The target was the Caenorhabditis protein CBR-CLEC-92, or possibly one domain of it: MRLLILLTLLGITVARDDYSGGHRPPPRPKPPAGGRTKCPAGWMLFKRSQGNWCVGLFVGQFTQPNAELQCHQHQAVLTGLQSNNERQRLASAGQKMIQKHGYGDAAIWLGARRKGPGMCQPKETFFWTDKHTKGTAGFGWAAGQPDGVLSYTLGAQSCVHQFVFPSGTTHPRWPGIMHGQLDDQYCQEGRINPNRKMYACGKLAT

The starting binder was a nanobody of 114 residues: QVQLVESGGGLVQVGGSLRLSCVVSGSISFDGLIGWYRQAPGKRREMVADILYDGTADYAGSVKGRFTISRDNAKKTSYLQMNNVKPEDTGVYYCRLKSFGSYWGQGTQVTVSS

Modelled complex:
């Protein structure tokens, strides 16, 4: 009973409800900085070995650079995704958000940039810009993406967004694309199609 | 279902004119980027022109001054007016809507004869 609460607080692991022992051991010293778990209200905690990461999701009619500026108001930056689990969790939060706001298909701006023009190899093309997310495991591309299709008016698809479809969608209008997958996108696209944009901000847990 | 259908292709003499149309159908906003691309036999697909929802347009250097892209947002249609055509304009012309993701048409053949 009392040890269940202690195990929850010491380990990052969520509480184990059923411990019984009749008395509480002394408090442990505060864990190292990597055990910090405090996030702003409504933000998700992503557990990471290099330090826990908080992610907040917002609606807003922004281009990717302007969405980055909105994250600065929270002392945050546009977030990367370190794993398939993080990508799936953000996509699920996106489904709740589009339901709340009455959106159909939508997209979440992420903190990524294309390394160079014309590069399309999935694991070599983009990097995370938040200076915290590591590796390429979070790049869950839709089939055939990133395709790098150029635009004369908008330039290269140098930014990344995540597809979000309403709960229960089995046949989206974008055939071959699954909920939660990523696509390369023009960084200025939010000006053109504002009603379907969200953005995800990340910062260190405290 | 979203569908893009190109039309207006065919045979045209060098120096002649042709107008291509791309009709977008289905339950979708027509507020995305519209682009026209072409592919000649044995060559890579190349960008021809694109146009934003507000009418801002730009072109490949090889067609600038000869081709005009436009869009009628109420009809969910884009047009590519091709004037003073050259043999190198021969190919299959595709339209693309880029919004959330991409939709592509099946293409329309343009053949410039001498």
């Amino acid at each position: 009973m009392r040890l269940l609460i202690l195990l929850t607080l010491l380990g990052i692991t969520v509480a184990r409800d059923d411990y019984s022992g009749g008395h509480r051991p002394p408090p442990r010293p505060k864990p190292p900085a990597g055990g910090r778990t405090k996030c702003p209200a409504g933000w998700m905690l992503f557990k990471r070995s290099q330090g826990n990461w908080c992610v907040g999701l917002f609606v807003g009619q922004f281009t990717q650079p302007n969405a980055e500026l909105q994250c600065h108001q929270h002392q945050a930056v546009l977030t990367g995704l370190q794993s398939n689990n993080e990508r799936q969790r953000l996509a699920s939060a996106g489904q709740k958000m589009i339901q709340k706001h009455g959106y159909g298909d939508a997209a979440i701006w992420l903190g990524a940039r294309r390394k160079g023009p014309g590069m399309c190899q999935p694991k070599e093309t983009f990097f995370w810009t938040d200076k915290h997310t590591k590796g390429t495991a979070g790049f869950g591309w839709a089939a055939g993406q990133p395709d790098g299709v150029l635009s004369y008016t908008l330039g290269a698809q140098s930014c990344v967004h995540q597809f979000v479809f309403p709960s229960g969608t089995t046949h989206p209008r974008w055939p071959g694309i699954m909920h939660g997958q990523l696509d390369d996108q023009y960084c200025q696209e939010g000006r053109i199609n504002p009603n379907r944009k969200m953005y995800a901000c990340g910062k260190l847990a405290t | 279902q979203v569908q893009l259908v190109e039309s207006g292709g065919g045979l045209v003499q060098v120096g002649g004119s042709l107008r291509l149309s791309c009709v977008v159908s289905g339950s979708i906003s027509f507020d995305g980027l519209i682009g026209w691309y072409r592919q000649a036999p044995g060559k890579r697909r190349e960008m021809v022109a694109d146009i934003l929802y507000d009418g801002t347009a730009d072109y490949a250097g090889s067609v600038k001054g000869r081709f005009t892209i436009s869009r009628d947002n109420a009809k969910k249609t884009s047009y590519l007016q091709m004037n003073n055509v050259k043999p190198e304009d021969t190919g299959v012309y595709y339209c693309r809507l880029k919004s959330f993701g991409s939709y592509w048409g099946q293409g329309t053949q343009v053949t410039v004869s001498s």

Residues are numbered sequentially along each chain, not by an antibody scheme. Every structure and binding effect described here was predicted by computation, and none was measured.

The site combined strands and loops of the target. Binder F100, in CDR3, lay among target D105, A106, A107, H161, F163 and W174, while binder K98 formed a salt bridge with target D183. CDR2 and the framework residues Y37, M47, A60 and W104 held the target loop from V149 to L154. CDR1 reached target R173, W174, Y186 and N193. Each variant was made from the best design so far, the incumbent, and compared with it.

## Variant 1: L33W and F100I

L33W with F100I was predicted to be very harmful. Binder L33 had rested against target Y186, and F100 had filled the pocket lined by target F163 and W174. The variant could not be placed with confidence, so its contacts were unknown. Tryptophan may have been too bulky, or the β-branched isoleucine poorly shaped for the pocket.

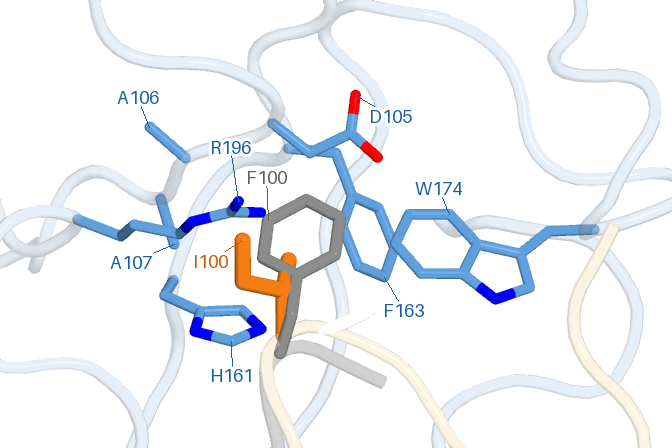
F100I is shown near target A106, H161, F163 and W174, with the old side chain gray, the new one orange and target residues blue. In every panel, a dashed line is a polar contact in that particular model; the description keeps to bonds found in a majority of the models.

## Variant 2: F100Y and S102F

With F100Y and S102F, the modelled interface deteriorated sharply. Tyrosine added a hydroxyl to a ring that had occupied a largely nonpolar pocket, and phenylalanine enlarged a CDR3 serine that had no consistent target partner. No reliable arrangement emerged to show whether hydroxyl burial or crowding was responsible.

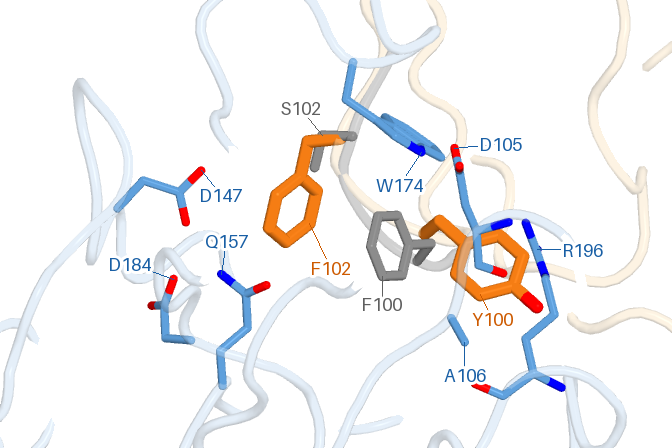
F100Y and S102F are overlaid on the earlier pose, near target A106, D147, Q157 and W174.

## Variant 3: D31I and L52Y

The predicted effect of D31I with L52Y was strongly negative. Binder D31 had touched target N193, and L52 had lain against target T153 and L154. One edit removed a charge beside a polar residue, and the other put a large ring against the loop. Either could have spoiled the fit, but the variant's placement was too uncertain to tell.

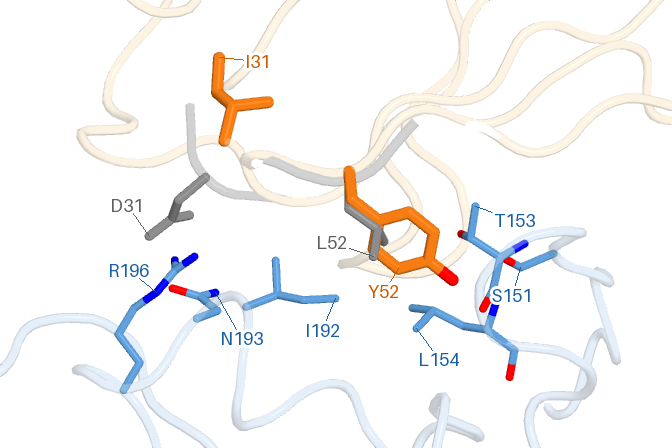
L52Y and D31I are overlaid on the earlier pose, near target T153, L154, I192 and N193.

## Variant 4: D50E and Y59D

D50E and Y59D together were predicted to be harmful. Binder D50 had hydrogen-bonded to target S151 and T153 and to the backbone of Y152 and T153, whereas binder Y59 only grazed Y152. No dependable complex was obtained. The pair lengthened one acid and added another, which may have suited this uncharged loop poorly.

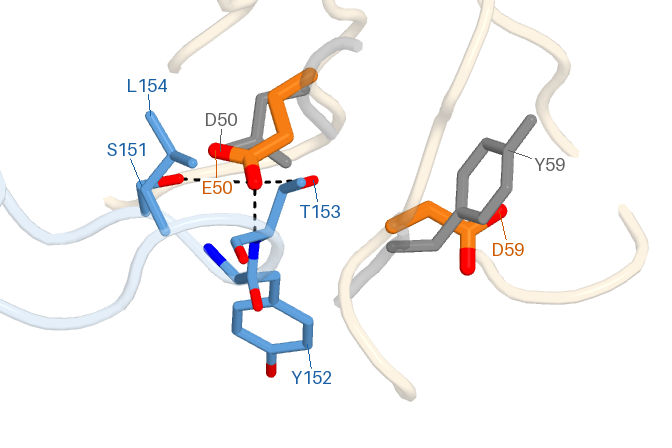
D50E and Y59D are shown beside target S151, Y152, T153 and L154.

## Variant 5: G32R and S102Y

G32R with S102Y had a strongly negative predicted effect. Binder G32 had merely brushed target I192, and S102 had no lasting contact, yet the variant found no convincing position on the target. Large side chains may have lacked room at one or both places, or CDR1 may have needed glycine's backbone freedom.

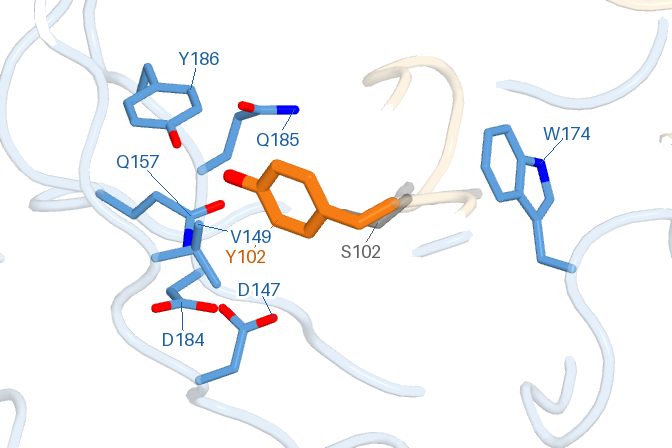
S102Y is overlaid on the earlier pose, near target D147, Q157 and W174.

## Variant 6: L52A

The single edit L52A made the modelled interface deteriorate greatly. Leucine had covered target T153 and L154, and with alanine the binder could no longer be placed reliably. A methyl group probably could not reach this nonpolar patch, suggesting that leucine's packing helped to anchor CDR2.

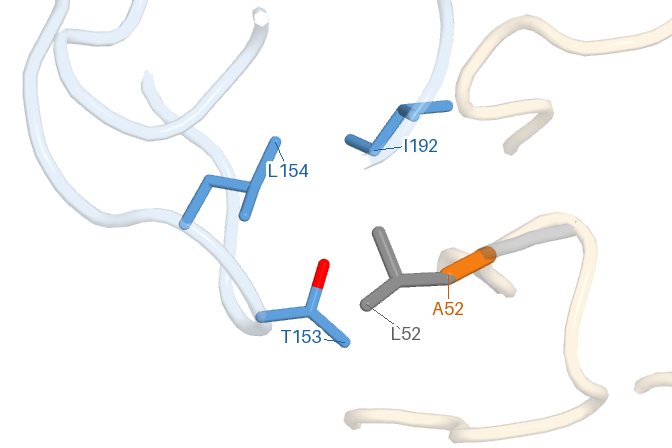
L52A is overlaid on the earlier pose, near target T153, L154 and I192.

## Variant 7: D50E and Y59R

D50E with Y59R was predicted to be harmless but no better, and the starting design remained the incumbent. E50 kept aspartate's hydrogen bonds to the target loop, and R59 only skimmed target Y152. Binder V2 and S102 gained contacts, while D31 and L33 lost their packing and Y37 its hydrogen bond. Glutamate was thus tolerable in this setting, which cast suspicion on Y59D in variant 4.

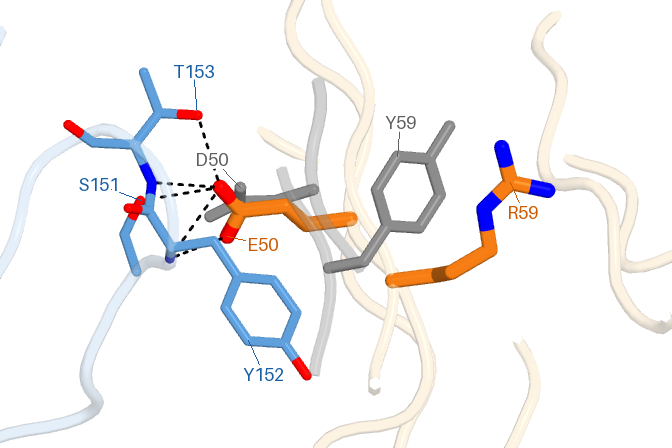
D50E and Y59R are shown with target S151, Y152 and T153.

## Variant 8: D58G

The modelled interface improved with D58G, and this variant became the incumbent. Aspartate had leaned on target Y152, whereas glycine hardly reached Y152 or T153. Elsewhere, binder V2 came against target P175, and binder S102 gained a hydrogen bond to target D147. Removing a carboxylate from beside an aromatic ring, or freeing the backbone, may have let the whole binder settle better.

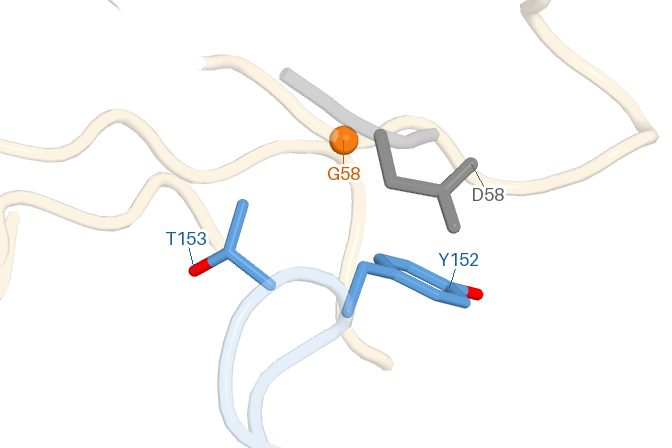
D58G is shown beside target Y152 and T153.

## Variant 9: G58S and S99V

For G58S with S99V, the predicted effect was negative. S58 met target Y152 and hydrogen-bonded to T153. V99 retained the contact with target W174 and the backbone bond to Q185 but, having no hydroxyl, lost the bond that S99 made to target R196 in the incumbent. The recent V2 and S102 contacts also vanished, although F100 gained packing on target H161. The losses apparently outweighed the gains, but neither edit was tested alone.

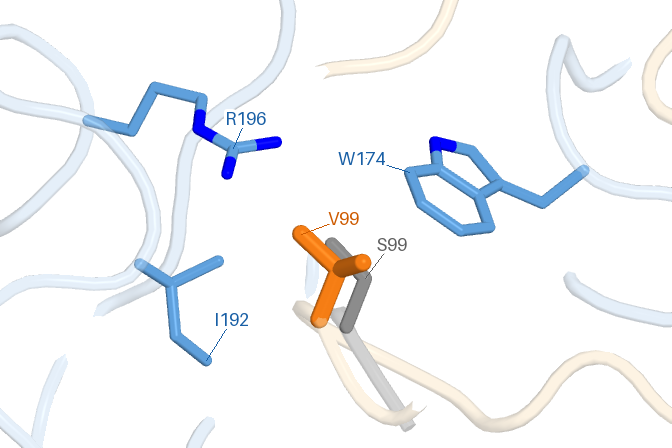
S99V is shown with target W174, I192 and R196.

## Variant 10: I34V and T56R

I34V with T56R was predicted to be helpful, and both edits were carried forward. Binder position 34 had no stable target contact before or after, and position 56 stayed at the fringe of target T153. The contacts did not explain the gain or show which edit supplied it.

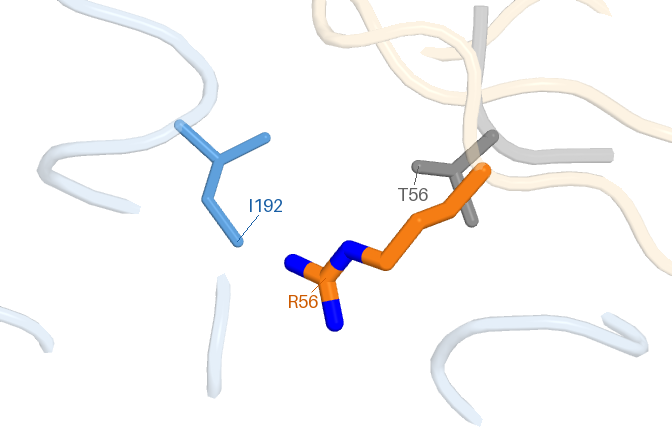
T56R is shown with target I192.

## Variant 11: F100W

F100W was predicted to be harmful. Tryptophan kept the backbone hydrogen bond to target H161 and still met D105, F163 and W174, but it exchanged packing on A106, A107 and N195 for H161 and R196. Binder Y103 also lost a hydrogen bond to the backbone of target P175. The larger ring probably fitted less well against the pocket's two alanines.

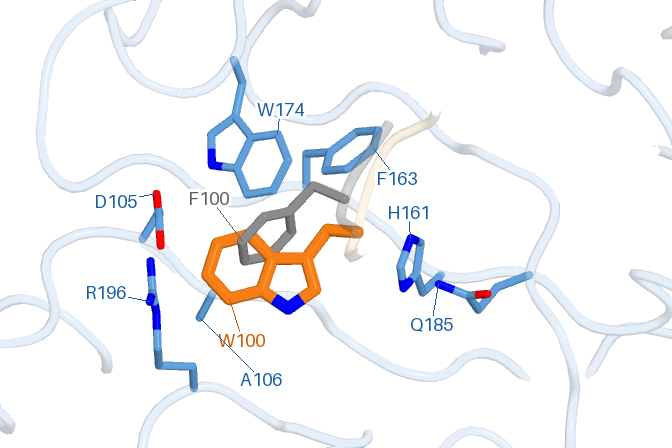
F100W is shown among target D105, A106, H161, F163, W174 and R196.

## Variant 12: L33Q

After L33Q, the modelled interface deteriorated severely. Leucine's packing against target Y186 gave way to glancing contacts with S151, L154 and Y186, and binder Y103 again lost its bond to target P175. Since glutamine is close to leucine in size, the loss suggested a need for nonpolar surface against the tyrosine ring.

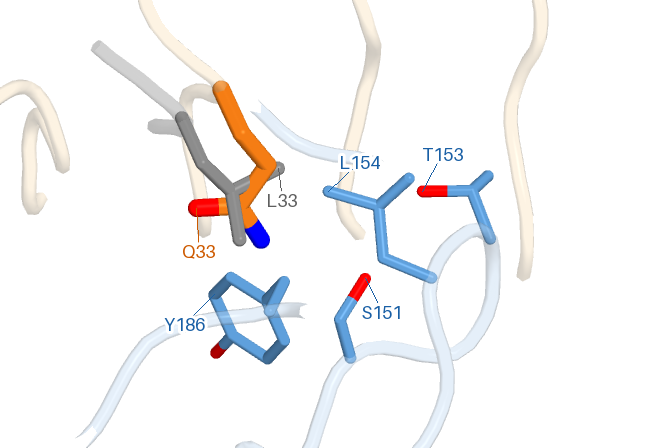
L33Q is shown near target S151, L154 and Y186.

## Variant 13: R56Y

R56Y had a negative predicted effect. Tyrosine settled against target T153, which arginine had scarcely reached, so the contacts alone did not account for the result. Arginine's charge or flexibility may have been more useful at this edge than added packing.

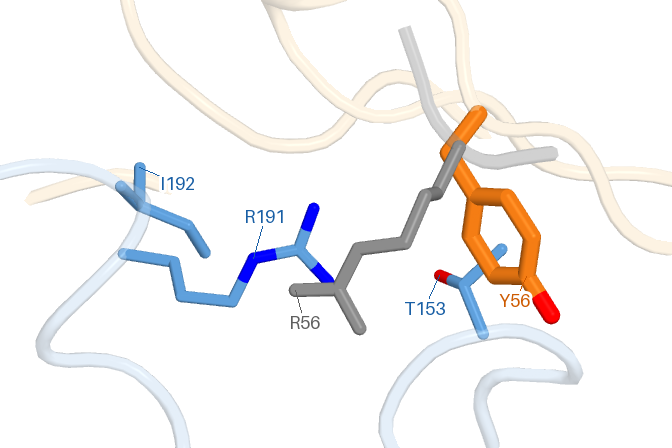
R56Y is shown with target T153, R191 and I192.

## Variant 14: S29P and F100M

The predicted effect of S29P with F100M was positive, and both entered the incumbent. Binder S29 had lacked a regular partner, but proline lay against target R173 and W174. Methionine preserved the packing on target D105, A106, A107, F163 and W174 and the backbone bond to H161, giving up only N195. Proline often sits well on aromatic rings and may also have stiffened CDR1, while flexible methionine could have adapted to the pocket. Their contributions were not separated.

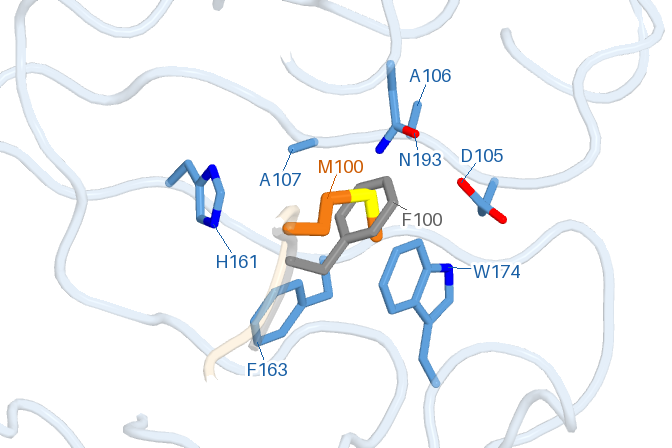
F100M is shown among target D105, A106, A107, H161, F163 and W174.

## Variant 15: D31E

The modelled interface deteriorated with D31E. In the incumbent, aspartate rested on target I192. Glutamate instead met N193 and hydrogen-bonded to it, while binder S27 lost its packing on target R173. The extra methylene may have shifted CDR1 at a cost that the new bond did not repay.

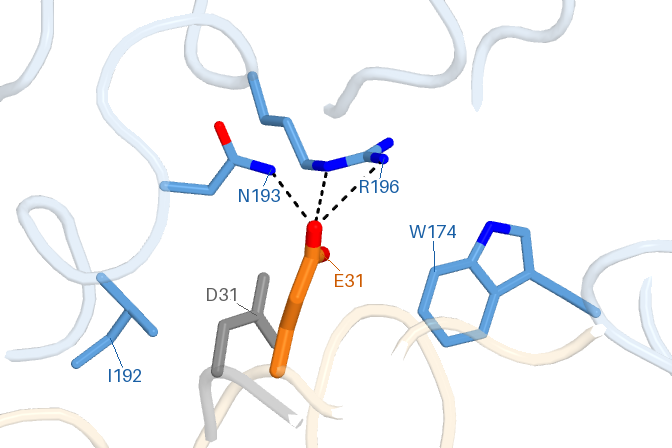
D31E is shown near target W174, I192 and N193.

## Variant 16: P29F

P29F was predicted to be harmful. Phenylalanine made no persistent contact where proline had engaged target R173 and W174. Binder S27 and K98 also lost packing, on target R173 and Q185 respectively, and binder D50 lost a hydrogen bond to target T153. Proline's compact shape or backbone restraint therefore seemed to matter more than hydrophobic bulk.

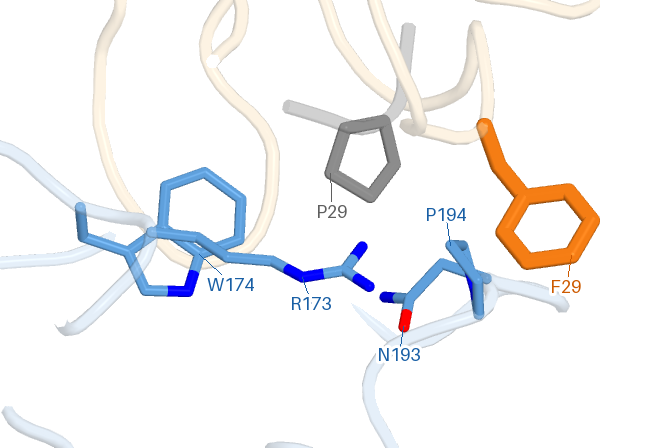
P29F is shown with target R173, W174, N193 and P194.

## Variant 17: L33R and M100F

L33R with the reversion M100F had a strongly negative predicted effect. R33 hydrogen-bonded to target S151, Y186 and the L150 backbone, and binder R96 gained a salt bridge to target D147 and a bond to Q157. F100 occupied the pocket without the backbone bond to target H161. Binder S27 and P29 lost their packing on target R173, and binder Y103 its bond to target P175. Because phenylalanine had served in earlier incumbents, a partly buried charge at position 33 was the likelier cause, though it was not isolated.

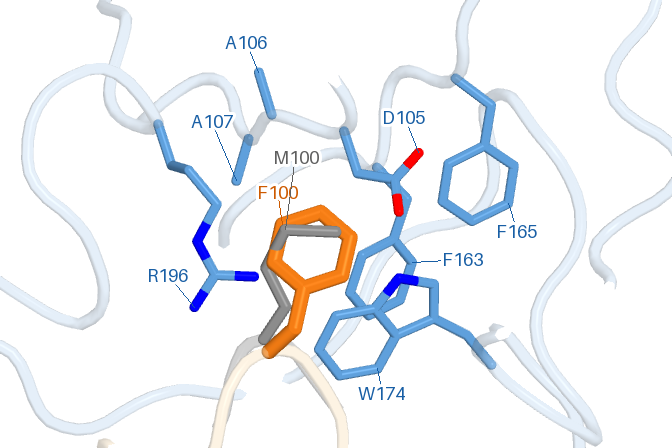
M100F is shown among target A106, A107, F163, F165 and W174.

## The final design and the target's preferences

The best design was variant 14, which carried S29P, I34V, T56R, D58G and F100M. Its modelled interface was greatly improved over the start and was predicted with confidence.

Its sequence was: QVQLVESGGGLVQVGGSLRLSCVVSGSIPFDGLVGWYRQAPGKRREMVADILYDGRAGYAGSVKGRFTISRDNAKKTSYLQMNNVKPEDTGVYYCRLKSMGSYWGQGTQVTVSS

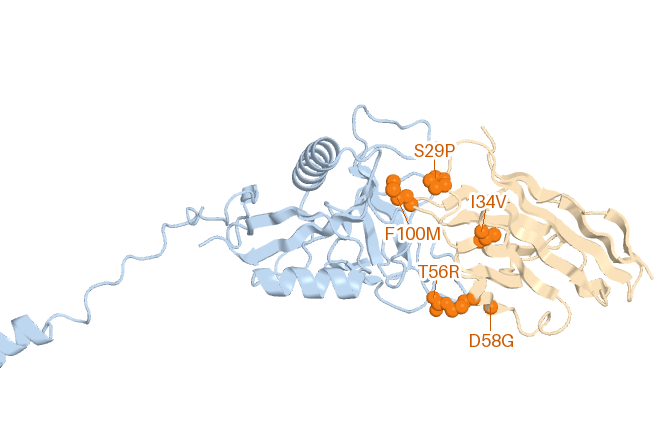
The final complex is shown with the target pale blue, the binder pale orange and the side chains that differ from the start as orange spheres.

In CDR3, the predictions favored methionine or phenylalanine at binder position 100, filling the pocket between target A106, A107, F163 and W174. Tryptophan fared worse, as did pairs containing isoleucine or tyrosine there. Binder K98, never edited, supplied the positive charge opposite target D183, and a small polar S102 reached target D147.

Along the target loop from V149 to L154, the favored design kept a hydrogen-bonding acid at binder position 50, leucine at 52 and glycine at 58, supported by the unedited framework. Arginine was preferred to tyrosine at 56. In CDR1, the predictions favored leucine at 33 against target Y186, proline at 29 against target R173 and W174, and aspartate over glutamate at 31.

They disfavored shortening binder L52, making L33 polar, and adding aromatic bulk at the edges of the site. New hydrogen bonds brought no predicted benefit when established packing was lost along with them.